# Editing a nanobody against an anti-sigma factor antagonist

The target was an anti-sigma factor antagonist from Streptomycetaceae.

Target sequence: MVIQGASGYGNGDADGQRFSVSVRPGVETVVVALSGELDHDTAAPLRDALEEAVSSGARRVLADCTGLSFCDSTGLNALLQARLAAEGTGARLELAALQPVVARMFQIAGADEVFRTYESLDEALAQD

Starting nanobody, numbered sequentially rather than by an antibody scheme: EVQLVESGGGLVQAGGSLRLSCVASGITSNMEFAAWYRQPPGNERDWVATIVGDFTLYADSVKGRFTVSRDNAKNTLYLQMNSLEPEDTATYYCWDLQAAIWGQGTLVTVSS

Co-folded model of the target and the binder:
């Protein structure tokens, strides 16, 4: 299932979309694939996808950041809000496959010390 | 022109406290996304603490002893440093995450 603030899937809806999220359901782990640019203006699909994942009973939400090409400080704030919301339901939010430019911003802000991160989605999924 | 000016550094005995300030001028930012770093003598800059919106993040080495805060009306970021140790000796810099700029730094020396 794809949750979009500005659609990246579907015919004829590409030009205004900067960020989208697709949800891969699972039993205890739900993968949320991030695509595009995350900032203050594009964060709604992330919040919506997290709410759907935790409402489905997920105990672990993995954000696949392979497609996350940009995340500024306001995007980081959105991820921190998502982490807090997941913790409020007893779930945890973890990140996988941060692109170098985004990982650098995380390091500058110290966010790499507060999120559990993995080099790849496969590595993250191997952690049970 | 955009500038960040740190102040409040000085010499303090171990166990003491200092409060650092970082005032932003020429910026419309209210220091909502800002960080403190420190550079010990002869070493690289190390992250200390960050404000990101309503969140505060701390390096493990300062957690429980340092508190970052801001005063939006004064466009000022603060770092309250308690229970200071000689290892906290460094030049402290503020960084505005949104404007991607550094201040000039303020020196803190903690004597044993």
């Amino acid at each position: 299932m794809v949750i979009q603030g500005a659609s990246g899937y579907g015919n004829g809806d590409a030009d205004g979309q900067r960020f989208s999220v697709s949800v891969r359901p699972g039993v205890e782990t739900v993968v949320v694939a991030l695509s595009g640019e995350l900032d203050h203006d594009t964060a709604a699909p992330l919040r919506d996808a997290l709410e759907e994942a935790v409402s489905s009973g997920a105990r672990r939400v993995l954000a696949d950041c392979t497609g996350l090409s940009f995340c500024d400080s306001t995007g980081l704030n959105a991820l921190l809000q998502a982490r807090l919301a997941a913790e409020g339901t007893g779930a945890r939010l973890e990140l996988a496959a941060l692109q170098p430019v985004v990982a650098r911003m995380f390091q500058i802000a110290g966010a790499d010390e507060v999120f559990r991160t993995y080099e790849s989605l496969d590595e993250a999924l191997a952690q049970d | 022109e955009v500038q960040l000016v740190e102040s409040g550094g000085g010499l303090v005995q171990a166990g003491g406290s200092l409060r650092l300030s970082c005032v932003a001028s020429g910026i419309t930012s209210n220091m909502e996304f800002a960080a403190w770093y420190r550079q010990p003598p002869g070493n690289e800059r190390d992250w200390v603490a960050t404000i990101v919106g309503d969140f505060t993040l701390y390096a493990d080495s300062v957690k429980g002893r340092f508190t970052v805060s801001r005063d939006n009306a004064k466009n000022t970021l603060y770092l309250q440093m308690n229970s200071l140790e000689p290892e906290d000796t460094a030049t402290y810099y503020c960084w505005d995450l949104q404007a991607a700029i550094w201040g000039q730094g303020t020196l803190v020396t903690v004597s044993s």

All structures and binding effects here were computed, not measured, and may be mistaken.

## 1. F33L

Computed against the starting design, F33L was positive for binding. In the binder's CDR1 loop, Phe33 had rested on the target's Ser73, Thr74 and Asn77. Leucine kept Ser73 and reached Ala109 instead. Nearby, the binder's Val52 gave up some packing but gained a backbone hydrogen bond to the target's Asn77, so removing the ring may have let the neighboring loop settle differently. This mutant became the template, the best design so far and the base for further edits.

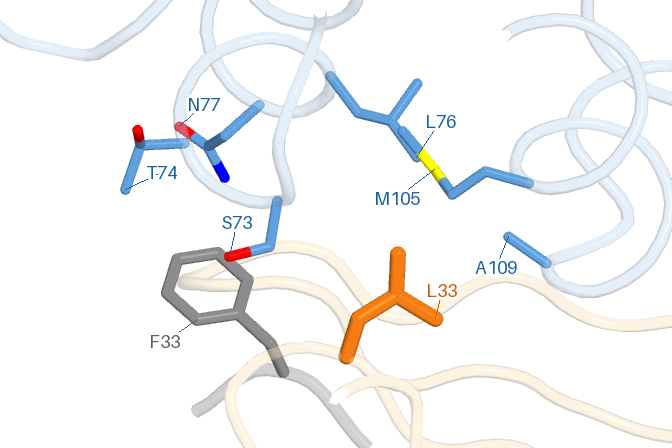
F33L beside target Ser73, Thr74, Asn77 and Ala109, with the old side chain gray, the new one orange and target residues blue. The close-ups each come from a single predicted structure, whose polar contacts are dashed; a bond that most other predictions lack is treated as absent in the text.

## 2. T50Q and L97G

Upon T50Q and L97G, the complex was predicted to form far less readily. In the template, Thr50 in CDR2 hydrogen-bonded to the backbone of the target's Ala109, and Leu97 in CDR3 lay against the target's Met105. The mutant could not be placed reliably on the target. Glutamine may have been too long, or glycine may have left a gap, but neither edit was tested alone.

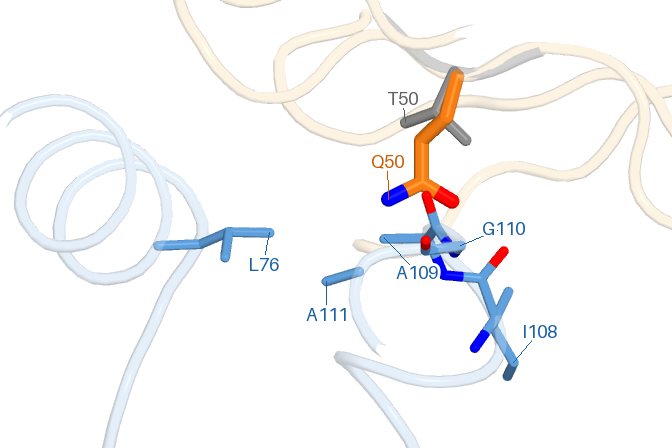
T50Q laid onto the template's pose, near target Leu76, Ile108, Ala109 and Gly110.

## 3. D54A and L97F

For D54A with L97F, the predicted binding verdict was unfavorable. Asp54 in CDR2 had grazed the target's Asn77, whereas alanine made no lasting contact. The binder's Phe97 met the target's Ile108 and Ala109 in place of Met105, while the binder's Leu33 lost touch with Ala109. Either edit could have carried the cost, and the template stayed as it was.

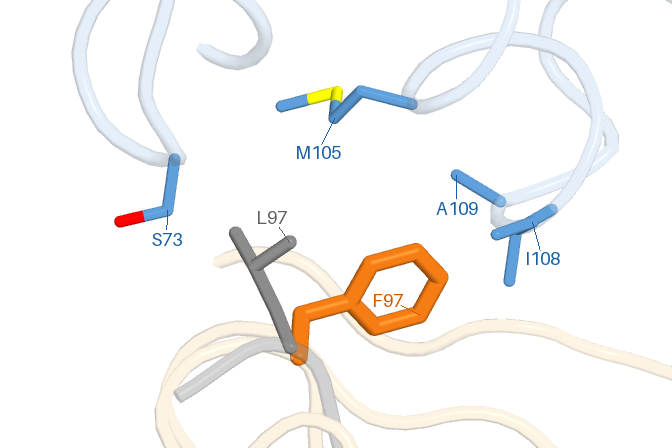
L97F among target Ser73, Met105, Ile108 and Ala109.

## 4. E32D

Modelled against the template, E32D was flat for binding and was not kept. Both glutamate and aspartate at this CDR1 position only brushed the target's Ser73. Shortening the side chain while preserving its negative charge apparently disturbed little.

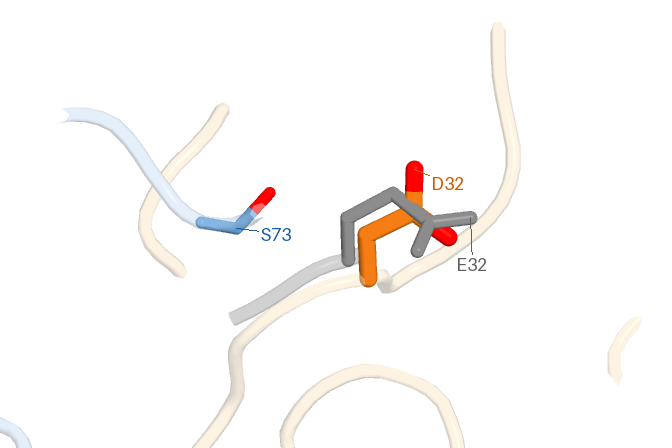
E32D next to target Ser73.

## 5. F55I

Upon F55I, the modelled complex formed more readily. Phe55 in CDR2 had covered Asn77, Leu80 and Gln81 on a target helix, and isoleucine sat further along it, on Leu80, Gln81 and Leu84. The binder's Val52 regained its packing against the target's Asn77, and the binder's Asp54 now hydrogen-bonded to both Asn77 and Gln81. The smaller side chain plausibly preserved hydrophobic contact while making room for its polar neighbor. F55I joined F33L in the template.

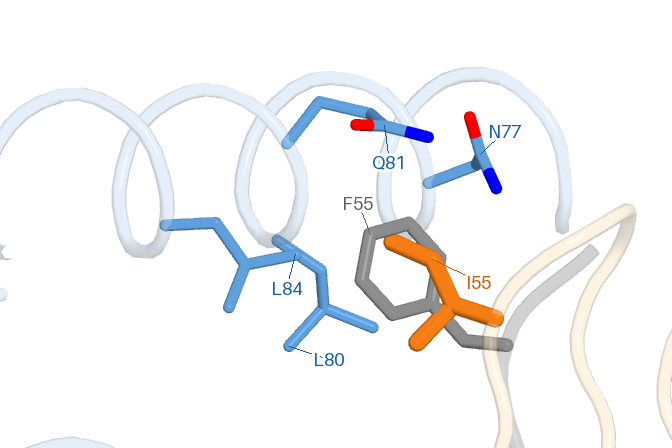
F55I alongside target Asn77, Leu80, Gln81 and Leu84.

## 6. Q98D

For Q98D, the computed verdict on binding was neutral. Neither glutamine nor aspartate at this CDR3 position made consistent contact with the target, so the added charge probably had little to act on. The edit was left behind.

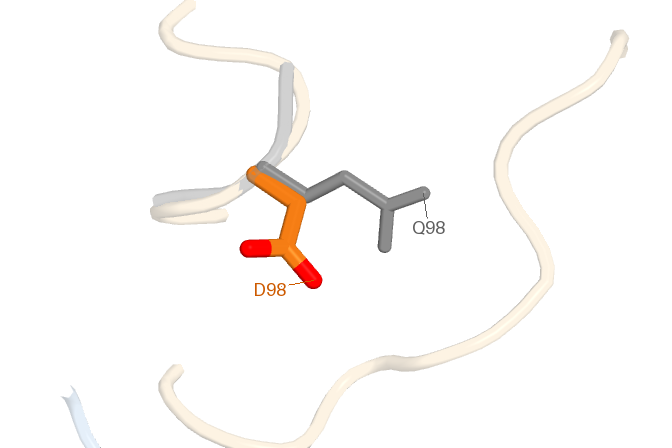
Q98D, with no target residue near enough to be drawn.

## 7. L57K

Computed against the template, L57K was strongly negative for binding. Leu57 in CDR2 had nestled against the target's Leu80 and Val114, and with lysine there, no dependable binding arrangement emerged. A likely reason is that pressing a charged group onto a hydrophobic patch strips away its water and offers nothing in return.

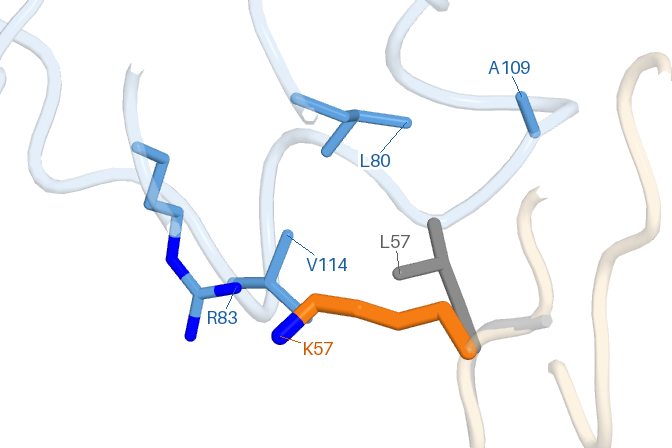
L57K laid onto the template's pose, near target Leu80, Arg83, Ala109 and Val114.

## 8. E32K

With E32K, the complex was expected to form far less readily. The binder's Lys32 skimmed the target's Ser73 just as glutamate had, so the contacts did not explain the drop. Since aspartate had been tolerated here, the reversal of charge was a reasonable suspect.

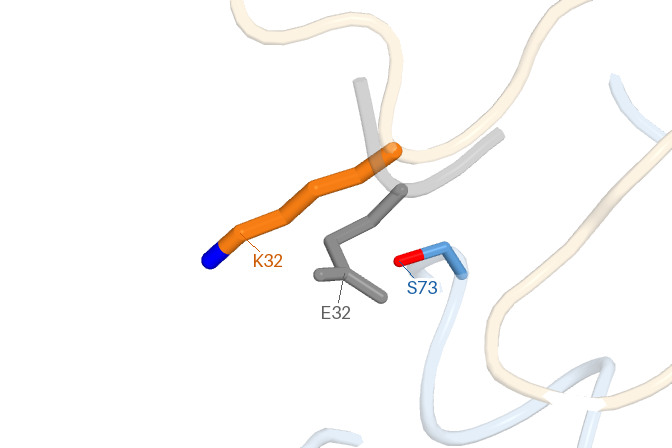
E32K next to target Ser73.

## 9. D54T

The predicted binding verdict on D54T was unfavorable. The hydrogen bonds from the binder's Asp54 to the target's Asn77 and Gln81 faded to glancing contacts, and the binder's Val52 came away from the target's Leu76. Threonine is polar too, but its lone hydroxyl probably could not span the two amide side chains as a carboxylate had.

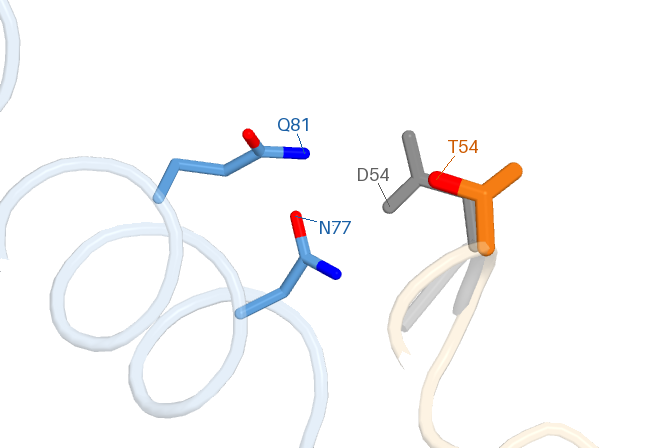
D54T facing target Asn77 and Gln81.

## 10. I55T

Compared with the template, I55T was computed to be negative for binding. The binder's Thr55 stayed against the target's Leu80 and hydrogen-bonded to Asn77 and Gln81, but gave up isoleucine's packing on Gln81 and Leu84. Meanwhile, the binder's Val52 and Asp54 both lost their hydrogen bonds to Asn77. The new hydroxyl seemed to compete for a partner that was already satisfied, while offering less hydrophobic surface.

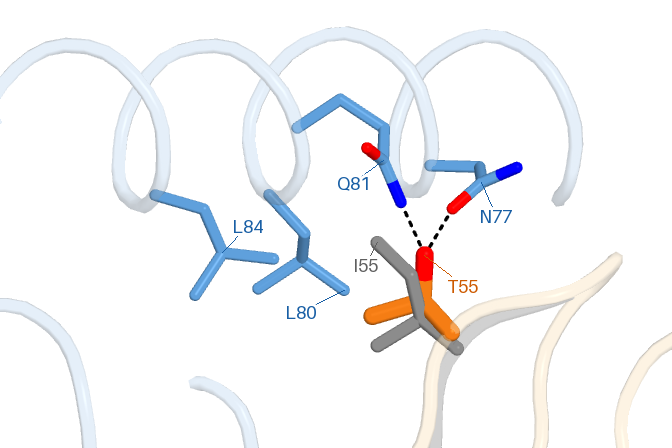
I55T alongside target Asn77, Leu80, Gln81 and Leu84.

## 11. L33S and D54N

Upon L33S and D54N, the predicted complex formed far less readily. The binder's Ser33 traded leucine's packing against the target's Ser73 and Ala109 for a hydrogen bond to Ser73, and the binder's Leu97 picked up contact with Ala109. Asn54 preserved the binder's hydrogen bonds to the target's Asn77 and Gln81, though without aspartate's charge. Lost bulk, lost charge or both could have been responsible.

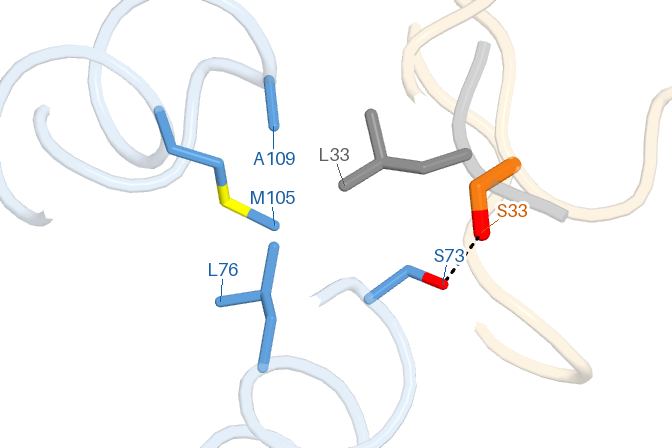
L33S among target Ser73, Leu76, Met105 and Ala109.

## 12. L33V

For L33V, the modelled binding verdict was strongly unfavorable. The binder's Val33 still met the target's Ser73 but fell short of Ala109. In CDR2, Val52 exchanged the target's Ser73 for Leu80, and Asp54 lost its hydrogen bond to the target's Gln81. With leucine ahead of both the larger phenylalanine and the shorter valine, this site appeared to select for shape as well as hydrophobicity.

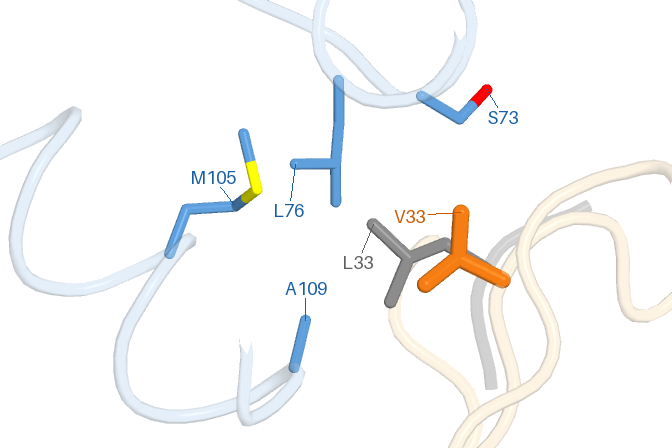
L33V among target Ser73, Leu76, Met105 and Ala109.

## 13. E32L

Computed against the template, E32L was sharply negative for binding. Leucine, like glutamate, only grazed the target's Ser73. Elsewhere, the binder's Val52 lost contact with Ser73, and its Asp54 stopped hydrogen-bonding to the target's Asn77. Taken with the aspartate and lysine mutants, this suggested that an acidic side chain mattered at binder position 32, although the contacts showed no charged partner for it.

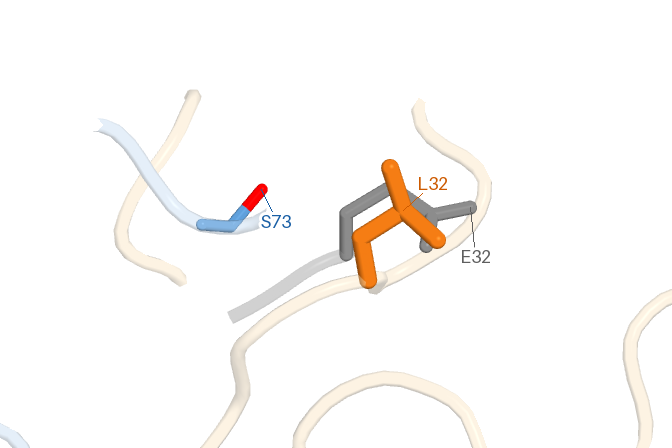
E32L next to target Ser73.

## 14. A100D

Upon A100D, the complex was predicted to form less readily. This CDR3 position had no stable contact with the target before or after. The binder's Leu97 gained the target's Ile108 and Ala109, while the binder's Leu33 lost Ala109. The effect may therefore have been indirect, with the new charge shifting how CDR3 sat.

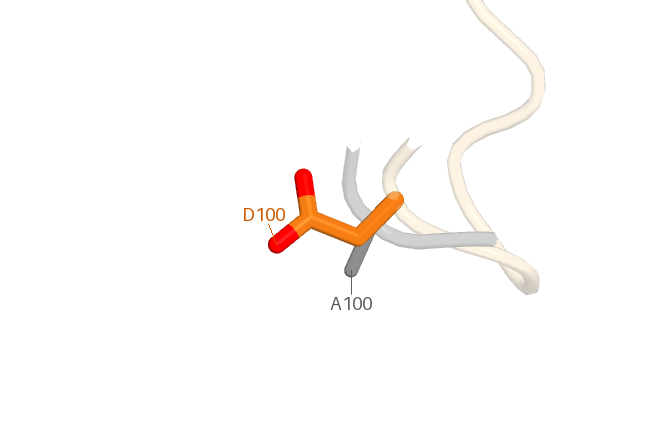
A100D, with no target residue close enough to appear.

## 15. V52T

The computed binding verdict on V52T was strongly unfavorable. The binder's Val52 had fitted against the target's Ser73, Leu76 and Asn77, and threonine retained only the backbone hydrogen bond to Asn77. The binder's Asp54 also lost its bond to Asn77, although its Leu97 gained contact with Ser73. Threonine has nearly valine's shape, with a hydroxyl replacing a methyl, so the likely problem was polarity in a snug spot.

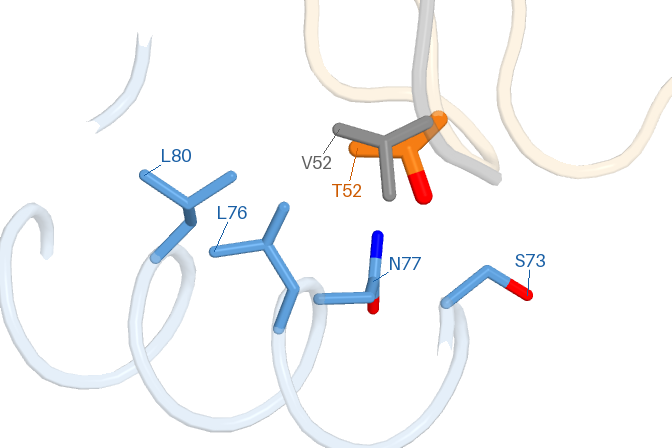
V52T against target Ser73, Leu76, Asn77 and Leu80.

## 16. G53L and L97F

Modelled against the template, G53L with L97F was positive for binding. Gly53 in CDR2 had hardly reached the target's Asn77, whereas leucine leaned on it. The binder's Phe97 again took up the target's Ile108 and Ala109 in place of Met105. The binder's Leu33 lost Ala109, but Trp47 in the framework gained a hydrogen bond to that residue's backbone.

Added hydrophobic contact may have helped, but neither edit could be credited alone. L97F had also appeared in the unfavorable third mutant, with a different partner edit and an earlier template. This time, both edits were carried into the template.

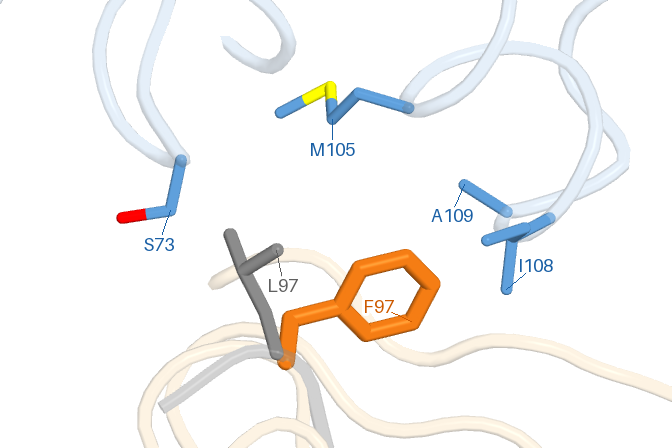
L97F with target Ser73, Met105, Ile108 and Ala109.

## 17. E32D

Upon E32D in the updated template, the complex was expected to form about as readily. The binder's Glu32 had by now acquired a hydrogen bond to the target's Ser73, which the shorter aspartate reduced to a light touch. That again suggested the charge mattered more than this particular contact. Glutamate stayed.

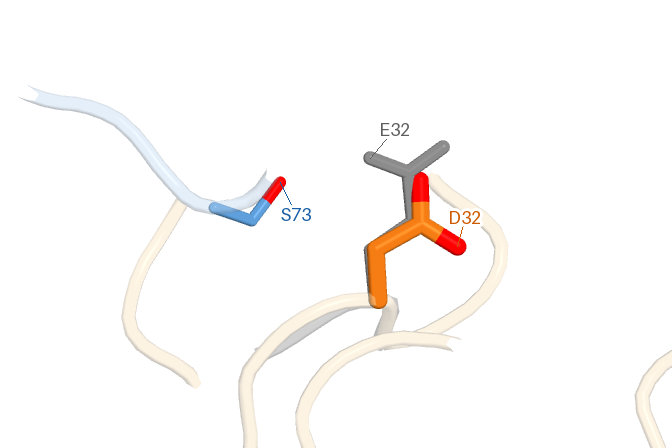
E32D beside target Ser73.

## 18. I55L

For I55L, the predicted binding verdict was neutral. In this template, the binder's Ile55 lay against the target's Leu80 and Gln81, and leucine did the same. The site seemed to accept either branching pattern in a hydrophobic side chain of this size, and isoleucine was retained.

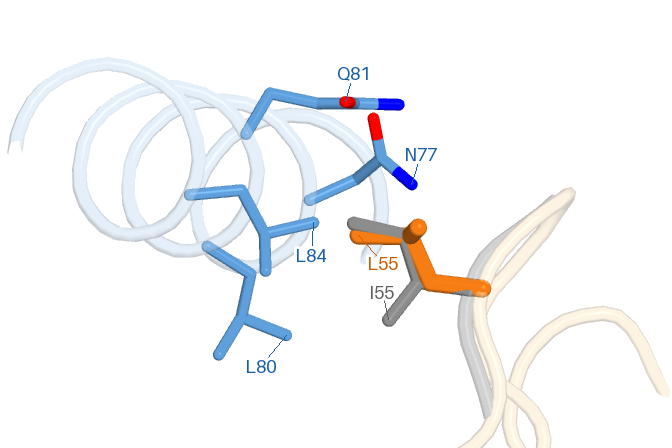
I55L alongside target Asn77, Leu80, Gln81 and Leu84.

## What this target wants from a binder

The best design overall was the sixteenth mutant, carrying F33L, G53L, F55I and L97F. It was predicted to bind far better than the starting nanobody, with a confidently modelled interface.

Final sequence: EVQLVESGGGLVQAGGSLRLSCVASGITSNMELAAWYRQPPGNERDWVATIVLDITLYADSVKGRFTVSRDNAKNTLYLQMNSLEPEDTATYYCWDFQAAIWGQGTLVTVSS

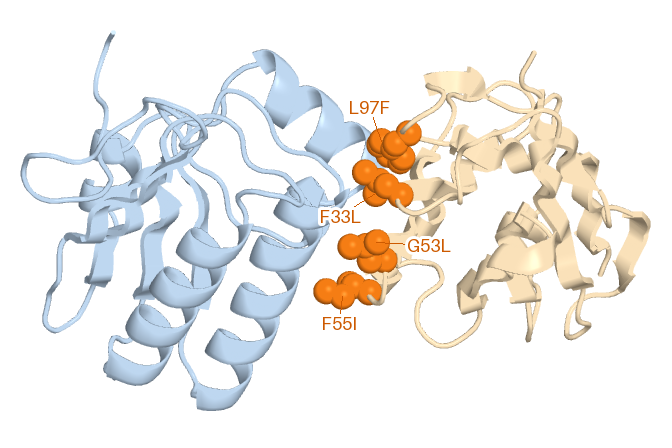
The whole final complex, with the target pale blue, the binder pale orange and side chains that differ from the start as orange spheres.

The predictions favor a binder that covers two neighboring parts of the target. Along the helix bearing Ser73 through Gln81, they favor medium-sized aliphatic side chains. On the binder, that means Leu33 against the target's Ser73, Val52 against its Leu76, Asn77 and Leu80, isoleucine or leucine at 55 against its Leu80 and Gln81, and Leu57 bridging its Leu80 and Val114. Among these, the binder's Asp54 supplies hydrogen bonds to the target's Asn77 and Gln81, and either acidic residue suits binder position 32.

Around the target's Ile108 and Ala109, the binder's Tyr37, Trp47 and Thr50 combine packing with hydrogen bonds to the target's backbone, while its Trp95 adds aromatic contact. None of these four was edited alone, so their importance is inferred from the modelled structure. The binder's Phe97 on this patch and its Leu53 over the target's Asn77 are favored as a pair.

The predictions argue against polar replacements at binder positions 52 and 55, lysine at 57, shrinking Leu33, swapping Asp54 for threonine, removing the negative charge at 32 or adding one at 100. Above all, they favor keeping well-fitted hydrophobic contacts, even when giving one up would buy a new hydrogen bond.